# Designing a minibinder for a putative 3-oxoacyl-[acyl-carrier-protein] reductase

The target is a putative bacterial 3-oxoacyl-[acyl-carrier-protein] reductase.

Target sequence: MGLLDGKVCLVTGASRGIGAATVKRFAREGAVVYANARTPKNLDDLCIELSEKYNTTVKALYFDVRDETAAKKAVLQIRKETGRLDVLVNNAGVMKDALIGMISKDLMQEMFDINVFGVMNLLQLASKIMMFQKSGSIINLSSIVGLEGIPGKLVYSAAKGAVAAMTKTAAKELASQGIRVNAVAPGMIDTDMLKSVGDEKMKEQIANIRMGRLGTPEEVADAILFLASDLSGYITGEILGVNGSAMV

Starting binder sequence: MLEKFVKELSDDEKELYKEFVAVAKKSKNAEEALEDIMEAALDDKNYNFSDELIKAILAIIKEFDKEFAQ

In silico complex, binder last:
């Protein structure tokens, strides 16, 4: 019996990185997993593979988290097909750098639409279903950058700081309904998002991590699993760092 | 039967309850009513539903055949 046996889970931004690792980890733990990506067909092969490997249902849901109507339809589809929604992982996000003075309005809007408003919308949709169950776990992806700040990431850090703040508020409002709301705040994780950084800058960043290495998407997924599972049943409103004791 | 659940609702919740009853009256069966009510609830302006309202909504579904069957 896995940690999520019989649980119905939605993971956004599931095509790569932390999202893909989370889908794999949840399926291994016996969950029924709905994996979201924007681009149709990107998840089809992965979902088939994981369904067979772990003898559970892993199913793709293609929608843009910015599209409130499509997000609502996706959440209603999960409820219709399974009768419940137990876990929401708000992982979809984008990171685009710009120094102060170079930040466009389009960059601000895109980053907030996806990283903040998409998270709020799905949190609200999921929580209404979870209220009828009197149970549920919502895990948001914040970031060490949203807690500490880094030059060149003003919009991203503001967005991830907002995610941390909304996590705490939602946890307080939803606790009486048996719904837990937490976040993970990853540090430097070995993903495609970081591979665009040059080798020299990567060495500098690793030097600032007390564990001496990047984290893996699987290590973040394990933290997400803990917060999704009954092992964290008294934990809500927490921002859990997964950062190797990075100094930013 | 359903009326006892309404007594526990606030004025705002009574208005929402009326909307959910209207949705149920147009639905073909209890399964469709639940789906239609859930869709309407997700459209509502971010209300945090009370235990009393949730119980009232679930009662609509449980009693559907007695109250709304075509």
């Amino acid at each position: 019996m896995g940690l999520l046996d019989g649980k119905v889970c939605l993971v956004t931004g599931a095509s790569r990185g932390i999202g893909a690792a989370t889908v794999k980890r949840f399926a291994r733990e016996g969950a029924v997993v709905y994996a979201n990506a924007r681009t149709p067909k990107n998840l089809d092969d992965l979902c088939i593979e994981l369904s067979e490997k772990y003898n559970t249902t892993v199913k793709a849901l293609y929608f843009d988290v910015r599209d409130e109507t499509a997000a609502k339809k996706a959440v209603l589809q999960i409820r219709k097909e399974t009768g419940r929604l137990d876990v929401l992982v708000n992982n979809a996000g984008v990171m685009k750098d710009a120094l102060i003075g170079m930040i466009s309005k389009d960059l601000m809007q895109e980053m907030f639409d996806i990283n903040v408003f998409g998270v709020m919308n799905l949190l609200q949709l999921a929580s209404k279903i979870m209220m009828f169950q009197k149970s549920g776990s919502i895990i948001n992806l914040s970031s060490i950058v949203g807690l500490e700040g880094i030059p060149g990431k003003l919009v991203y850090s503001a967005a991830k700081g907002a995610v941390a703040a909304m996590t705490k508020t939602a946890a307080k409002e939803l606790a009486s309904q048996g719904i837990r709301v937490n976040a993970v705040a990853p540090g430097m994780i070995d993903t495609d998002m970081l591979k665009s950084v040059g080798d020299e800058k990567m060495k500098e960043q690793i030097a600032n991590i007390r564990m001496g290495r990047l984290g893996t998407p699987e290590e973040v997924a394990d933290a997400i699993l803990f917060l999704a599972s009954d092992l964290s049943g008294y934990i809500t409103g927490e921002i859990l760092g997964v950062n190797g004791s990075a100094m930013v | 039967m359903l009326e006892k659940f309404v007594k526990e609702l606030s004025d705002d919740e009574k208005e929402l309850y009326k909307e959910f009853v209207a949705v149920a009256k147009k639905s073909k069966n209890a399964e469709e009513a639940l789906e239609d009510i859930m869709e309407a609830a997700l459209d509502d302006k971010n209300y945090n539903f009370s235990d009393e309202l949730i119980k009232a909504i679930l009662a609509i579904i449980k009693e559907f055949d007695k109250e709304f069957a075509q």

Every structure and outcome here comes from a prediction model, and none was measured in a binding experiment.

## Trial 1: E35N and Y47T

Would a binder carrying E35N and Y47T outcompete the starting design? Yes, the prediction suggests it would. The start has no reliable placement on the target, whereas the variant docks with N35, in its third helix, hydrogen bonding to target R79. T47, in the following loop, makes no lasting contact. The new bond may help, though either mutation could be responsible. This variant becomes the baseline, the best design so far.

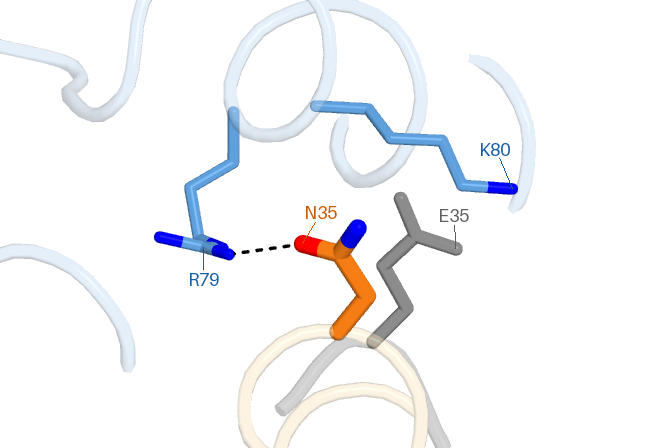
E35N near target R79 and K80, with the old side chain gray, the new one orange and target residues blue. Each close-up shows one of several predicted models, with close polar atoms joined by dashes; the description keeps to bonds found in a majority of the models.

## Trial 2: D43L and I54T

If D43L and I54T were the only differences from the baseline, would binding stay the same? No, it is predicted to fall sharply, and the binder loses its defined position. Binder D43 forms a salt bridge with target K72, which leucine cannot do. I54, in the fourth helix, rests against target M131 and F132, a greasy surface less suited to polar threonine. Either loss could explain the result, and neither mutation stays.

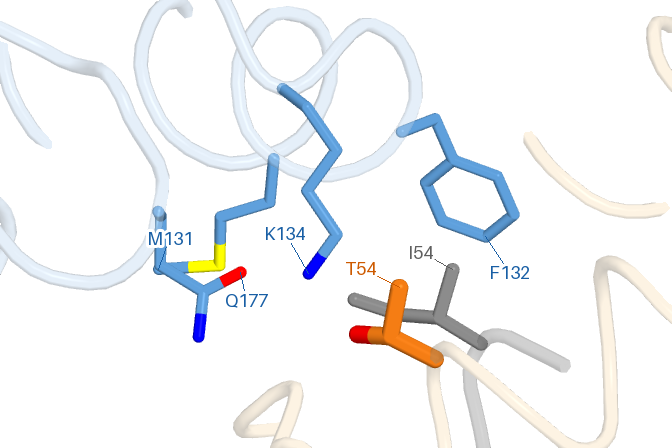
I54T beside target M131, F132, K134 and Q177.

## Trial 3: N35Q and M38V

Would you keep N35Q with M38V, or drop them? Either way, predicted binding hardly shifts. The longer Q35 retains the hydrogen bond to target R79, adds one to the backbone of L76 and leans on K80. The shorter V38 still meets target R79 and F132 but gives up I129, while binder A41 picks up F132. Gains and losses may cancel, and the baseline stands.

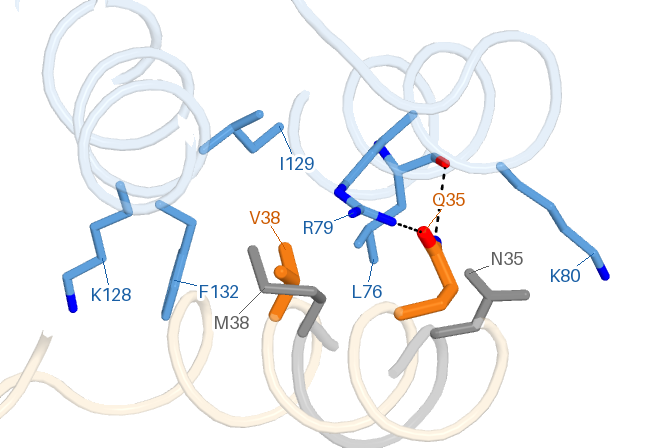
M38V and N35Q among target L76, R79, K80, I129 and F132.

## Trial 4: L34F, M38V and D43H

True or false: L34F, M38V and D43H together strengthen binding. False; modelled binding weakens, and the placement becomes uncertain. Binder L34 lies against target R79, where a rigid ring may fit poorly, and histidine is an unreliable substitute in the salt bridge to K72. Since M38V was tolerated alongside N35Q, the other two are likelier culprits. All three are discarded.

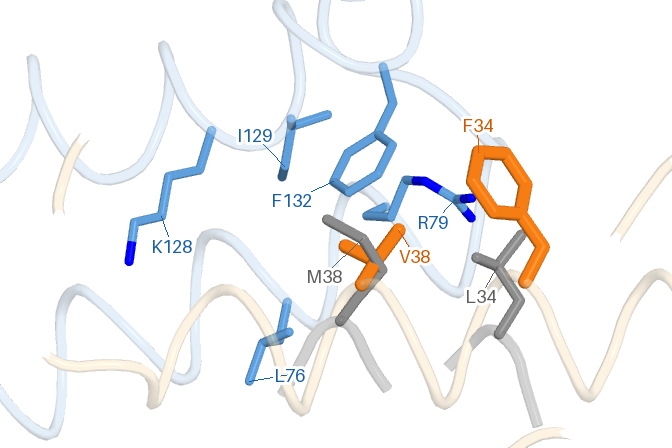
M38V and L34F near target L76, R79, I129 and F132.

## Trial 5: N35Y

Would the N35Y variant beat the baseline to the target? Yes, it is expected to. Tyrosine trades the hydrogen bond to target R79 for packing against L76 and K80. Binder E39 also settles against target K72, although M38 lets go of I129. The ring probably helps by covering the leucine and the hydrocarbon stem of the lysine. N35Y joins the baseline.

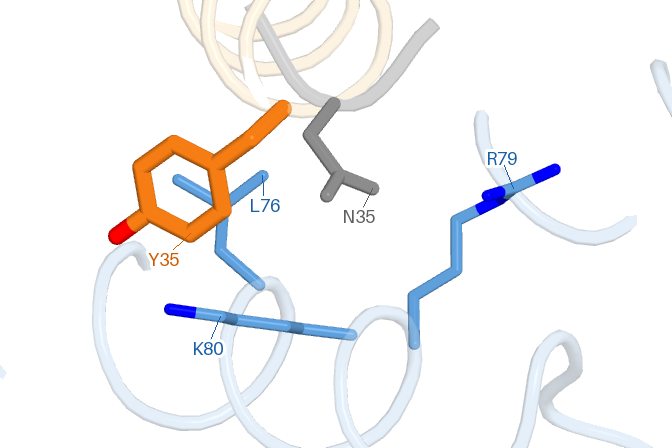
N35Y beside target L76, R79 and K80.

## Trial 6: E31K, L34F and A41K

With E31K, L34F and A41K in place, would binding be unchanged? No, the model predicts a large drop, with no dependable docking. Binder E31 only grazes target K80, and A41 hydrogen bonds to target K128 through its backbone. Both new lysines would therefore bring positive charge toward positive charge. Repulsion is plausible, but L34F, next to target R79, may contribute too. The baseline is unchanged.

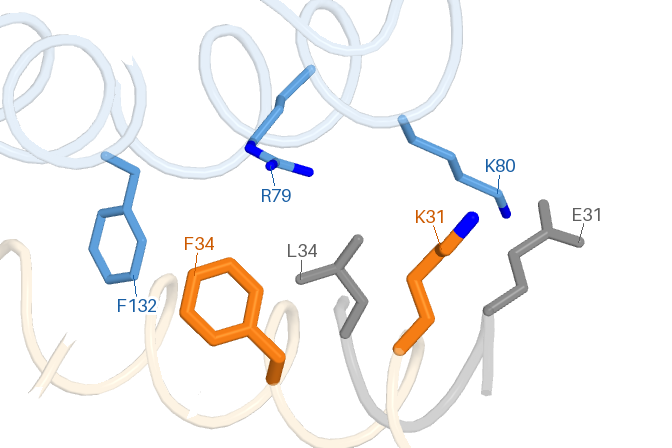
L34F and E31K, overlaid on the baseline's pose, near target R79, K80 and F132.

## Trial 7: M38V and D43I

Are M38V and D43I worth keeping? Drop them; predicted binding suffers badly, and the model cannot place the binder with confidence. Valine has less reach than M38 toward target R79 and F132, and isoleucine cannot pair with K72. Suspicion again falls on the loss of binder D43, although it has not been changed alone.

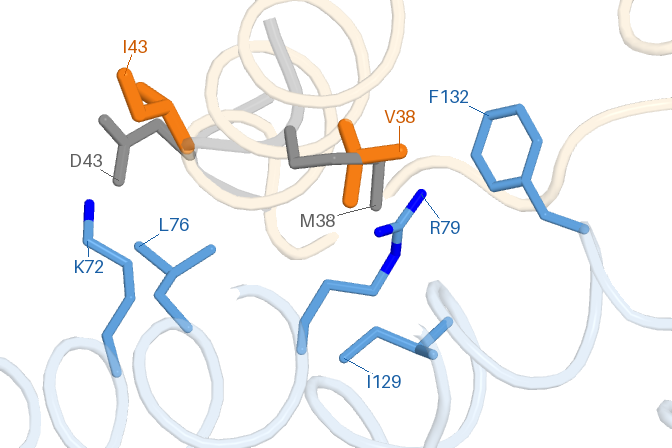
M38V and D43I with target K72, L76, R79, I129 and F132.

## Trial 8: A41G, D44E and K45Y

True or false: A41G, D44E and K45Y improve binding. False; it is predicted to weaken. Binder positions 41 and 44 keep their backbone hydrogen bonds to target K128, position 45 still just brushes Q124, and binder N48 even gains contact with M131. These contacts do not explain the decline. Glycine may loosen the third helix, but that is a guess. The mutations are set aside.

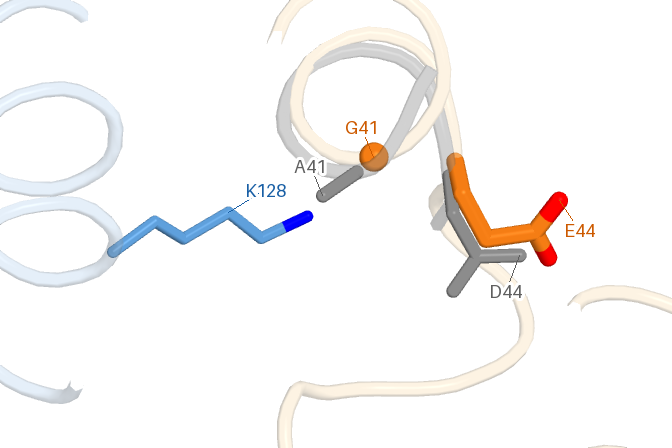
A41G and D44E beside target K128.

## Trial 9: L42Q

Would the L42Q variant outcompete the baseline? No, it is predicted to lose by a wide margin, with no settled binding position. Binder L42 nestles among target L76, L125, I129 and the stems of K72 and K128. Glutamine would put a polar amide into this largely nonpolar pocket, probably shedding water without finding replacement hydrogen bonds. This lone mutation marks L42 as a likely anchor, and the leucine stays.

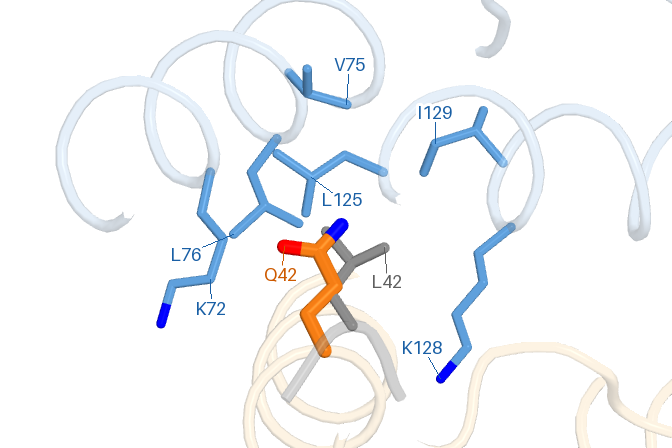
L42Q, overlaid on the baseline's pose, among target K72, V75, L76, L125, K128 and I129.

## Trial 10: A41W and D43Q

If only A41W and D43Q were introduced, would binding hold steady? No, computed binding falls steeply, and the docking becomes unreliable. Tryptophan may be too bulky where the binder's backbone approaches target K128. Glutamine can hydrogen bond, but it lacks the charge that D43 offers target K72. Their effects cannot be separated, and both are dropped.

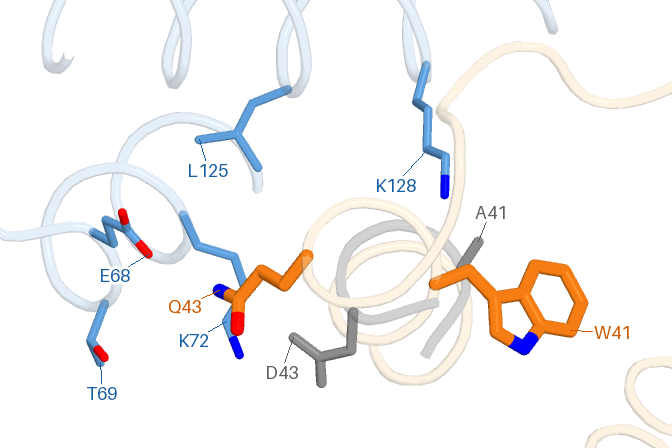
A41W and D43Q, overlaid on the baseline's pose, near target E68, T69, K72, L125 and K128.

## Trial 11: L34M, Y35N and I57T

Would you keep or drop L34M, Y35N and I57T? Keep them; predicted binding improves. Binder M34 still lies against target R79, and T57 against F132. N35 gives up tyrosine's packing and only skims R79 and K80. Nearby, binder M38 gains target L76 and regains I129, while E39 and F49 lose their packing against K72 and K128, respectively.

Tyrosine beat asparagine on its own in trial 5, so the gain may come from the other two mutations or from the combination, perhaps by seating M38 better. All three enter the baseline.

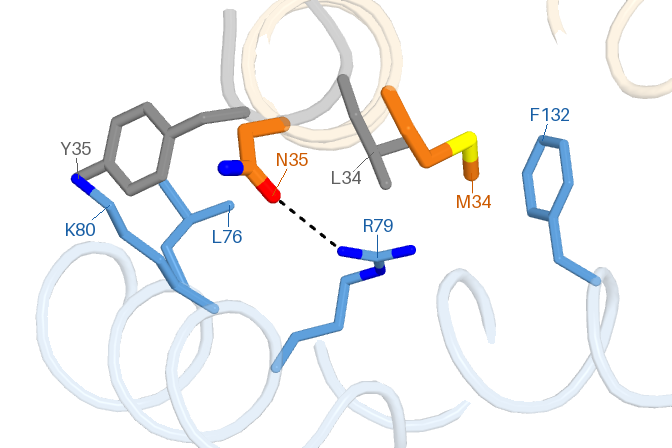
Y35N and L34M near target L76, R79, K80 and F132.

## Trial 12: D44S, N46I and E63N

True or false: D44S, N46I and E63N tighten binding. False; the model expects weaker binding. Binder S44 keeps the backbone hydrogen bond to target K128, I46 adds another, and position 63 stays clear of the target. Binder N35, N48 and F49 gain packing, but E39 loses its salt bridge to target K72 and L58 leaves F132. Those losses, or the removal of negative charge near a positive surface, may outweigh the gains. The baseline remains.

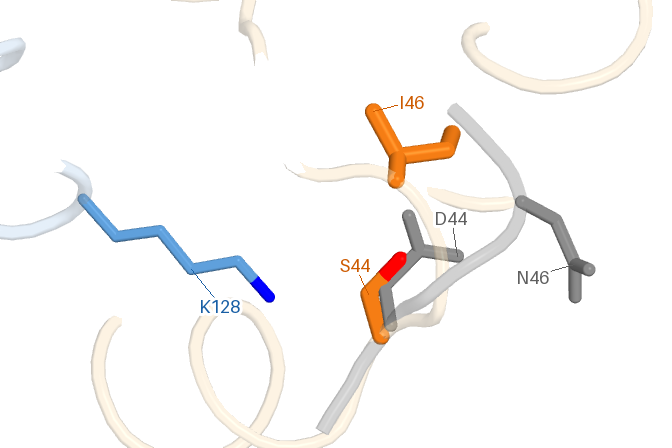
D44S and N46I beside target K128.

## Trial 13: A41D

Would the A41D variant win out over the baseline? No, it is predicted to fall far behind, without a trustworthy placement. An acid near target K128 sounds attractive, but binder A41 bonds to that lysine through its backbone. Aspartate may be crowded or stripped of water here, and it suits a helix less well. Glycine, lysine and tryptophan also appeared only in losing variants, though alongside other mutations. Alanine stays.

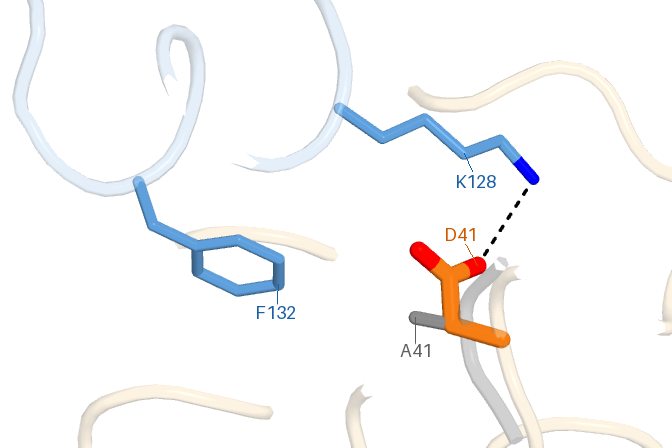
A41D near target K128 and F132.

## Trial 14: F49L, A59L and A69P

Would F49L, A59L and A69P leave binding as it is? No, it is predicted to increase. Binder L49, in the loop before the fourth helix, keeps phenylalanine's contacts with target M131 and F132 and adds K128. Positions 59 and 69 have no persistent target contact before or after. A better fit at 49 is the simplest reading, though the others could act through the binder's fold. All three are carried forward.

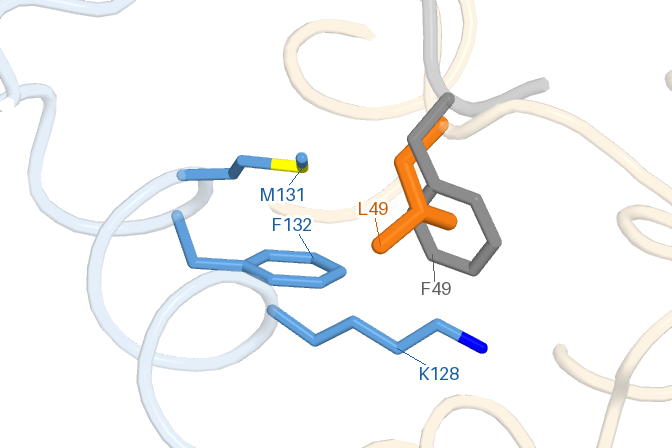
F49L beside target K128, M131 and F132.

## Trial 15: L49I, I54L and T57W

Should L49I, I54L and T57W be kept? Drop them; modelled binding suffers greatly, and no convincing placement remains. All three binder positions touch target F132, with 49 and 54 also meeting M131. The replacements are hydrophobic, so shape is the likelier problem: two shift a branch point, and tryptophan adds considerable bulk. No single mutation can be blamed.

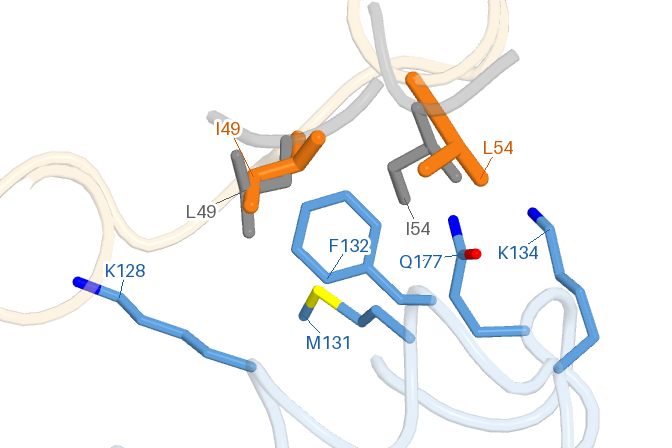
L49I and I54L near target K128, M131, F132, K134 and Q177.

## What this target wants from a binder

The best design is the trial 14 variant, predicted to bind far better than the start and with a confidently modelled interface. It carries L34M, E35N, Y47T, F49L, I57T, A59L and A69P.

Final binder sequence: MLEKFVKELSDDEKELYKEFVAVAKKSKNAEEAMNDIMEAALDDKNTNLSDELIKATLLIIKEFDKEFPQ

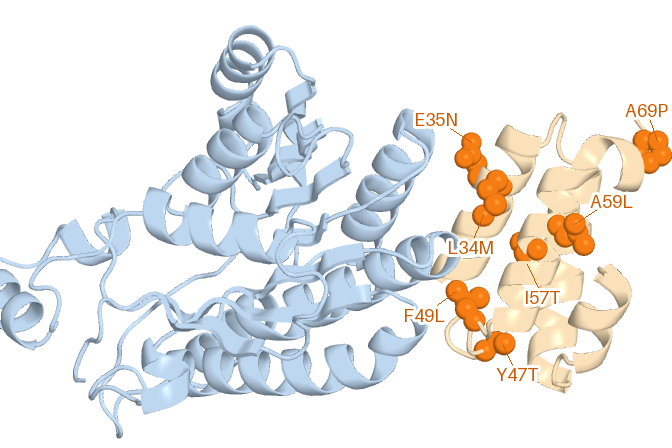
The whole final complex, with the target pale blue, the binder pale orange and side chains that differ from the start as orange spheres.

The predictions favor a nonpolar center on the binder's third helix. L42 fills the pocket formed by target K72, L76, L125 and K128, while M38 spans L76, R79, I129 and F132. Binder L49 and I54 cover target M131 and F132, with M34, T57 and L58 also surrounding F132. Moderately sized, mostly hydrophobic side chains appear to suit this patch.

Around that center, the predictions favor partners for the target's positive residues. Binder E39 and D43 form salt bridges with K72, and D51 with K134. The backbones of A41 and D44 hydrogen bond to K128. Position 35 is more permissive: asparagine bonds to target R79 in this design, while tyrosine did well earlier through packing.

The clearest things to avoid, each predicted from a single mutation, are polar glutamine at binder position 42 and aspartate at 41. Combined mutations also argue, less directly, against removing the acid at 43, placing phenylalanine at 34, adding lysines near the target's own, or crowding the side chains around target F132.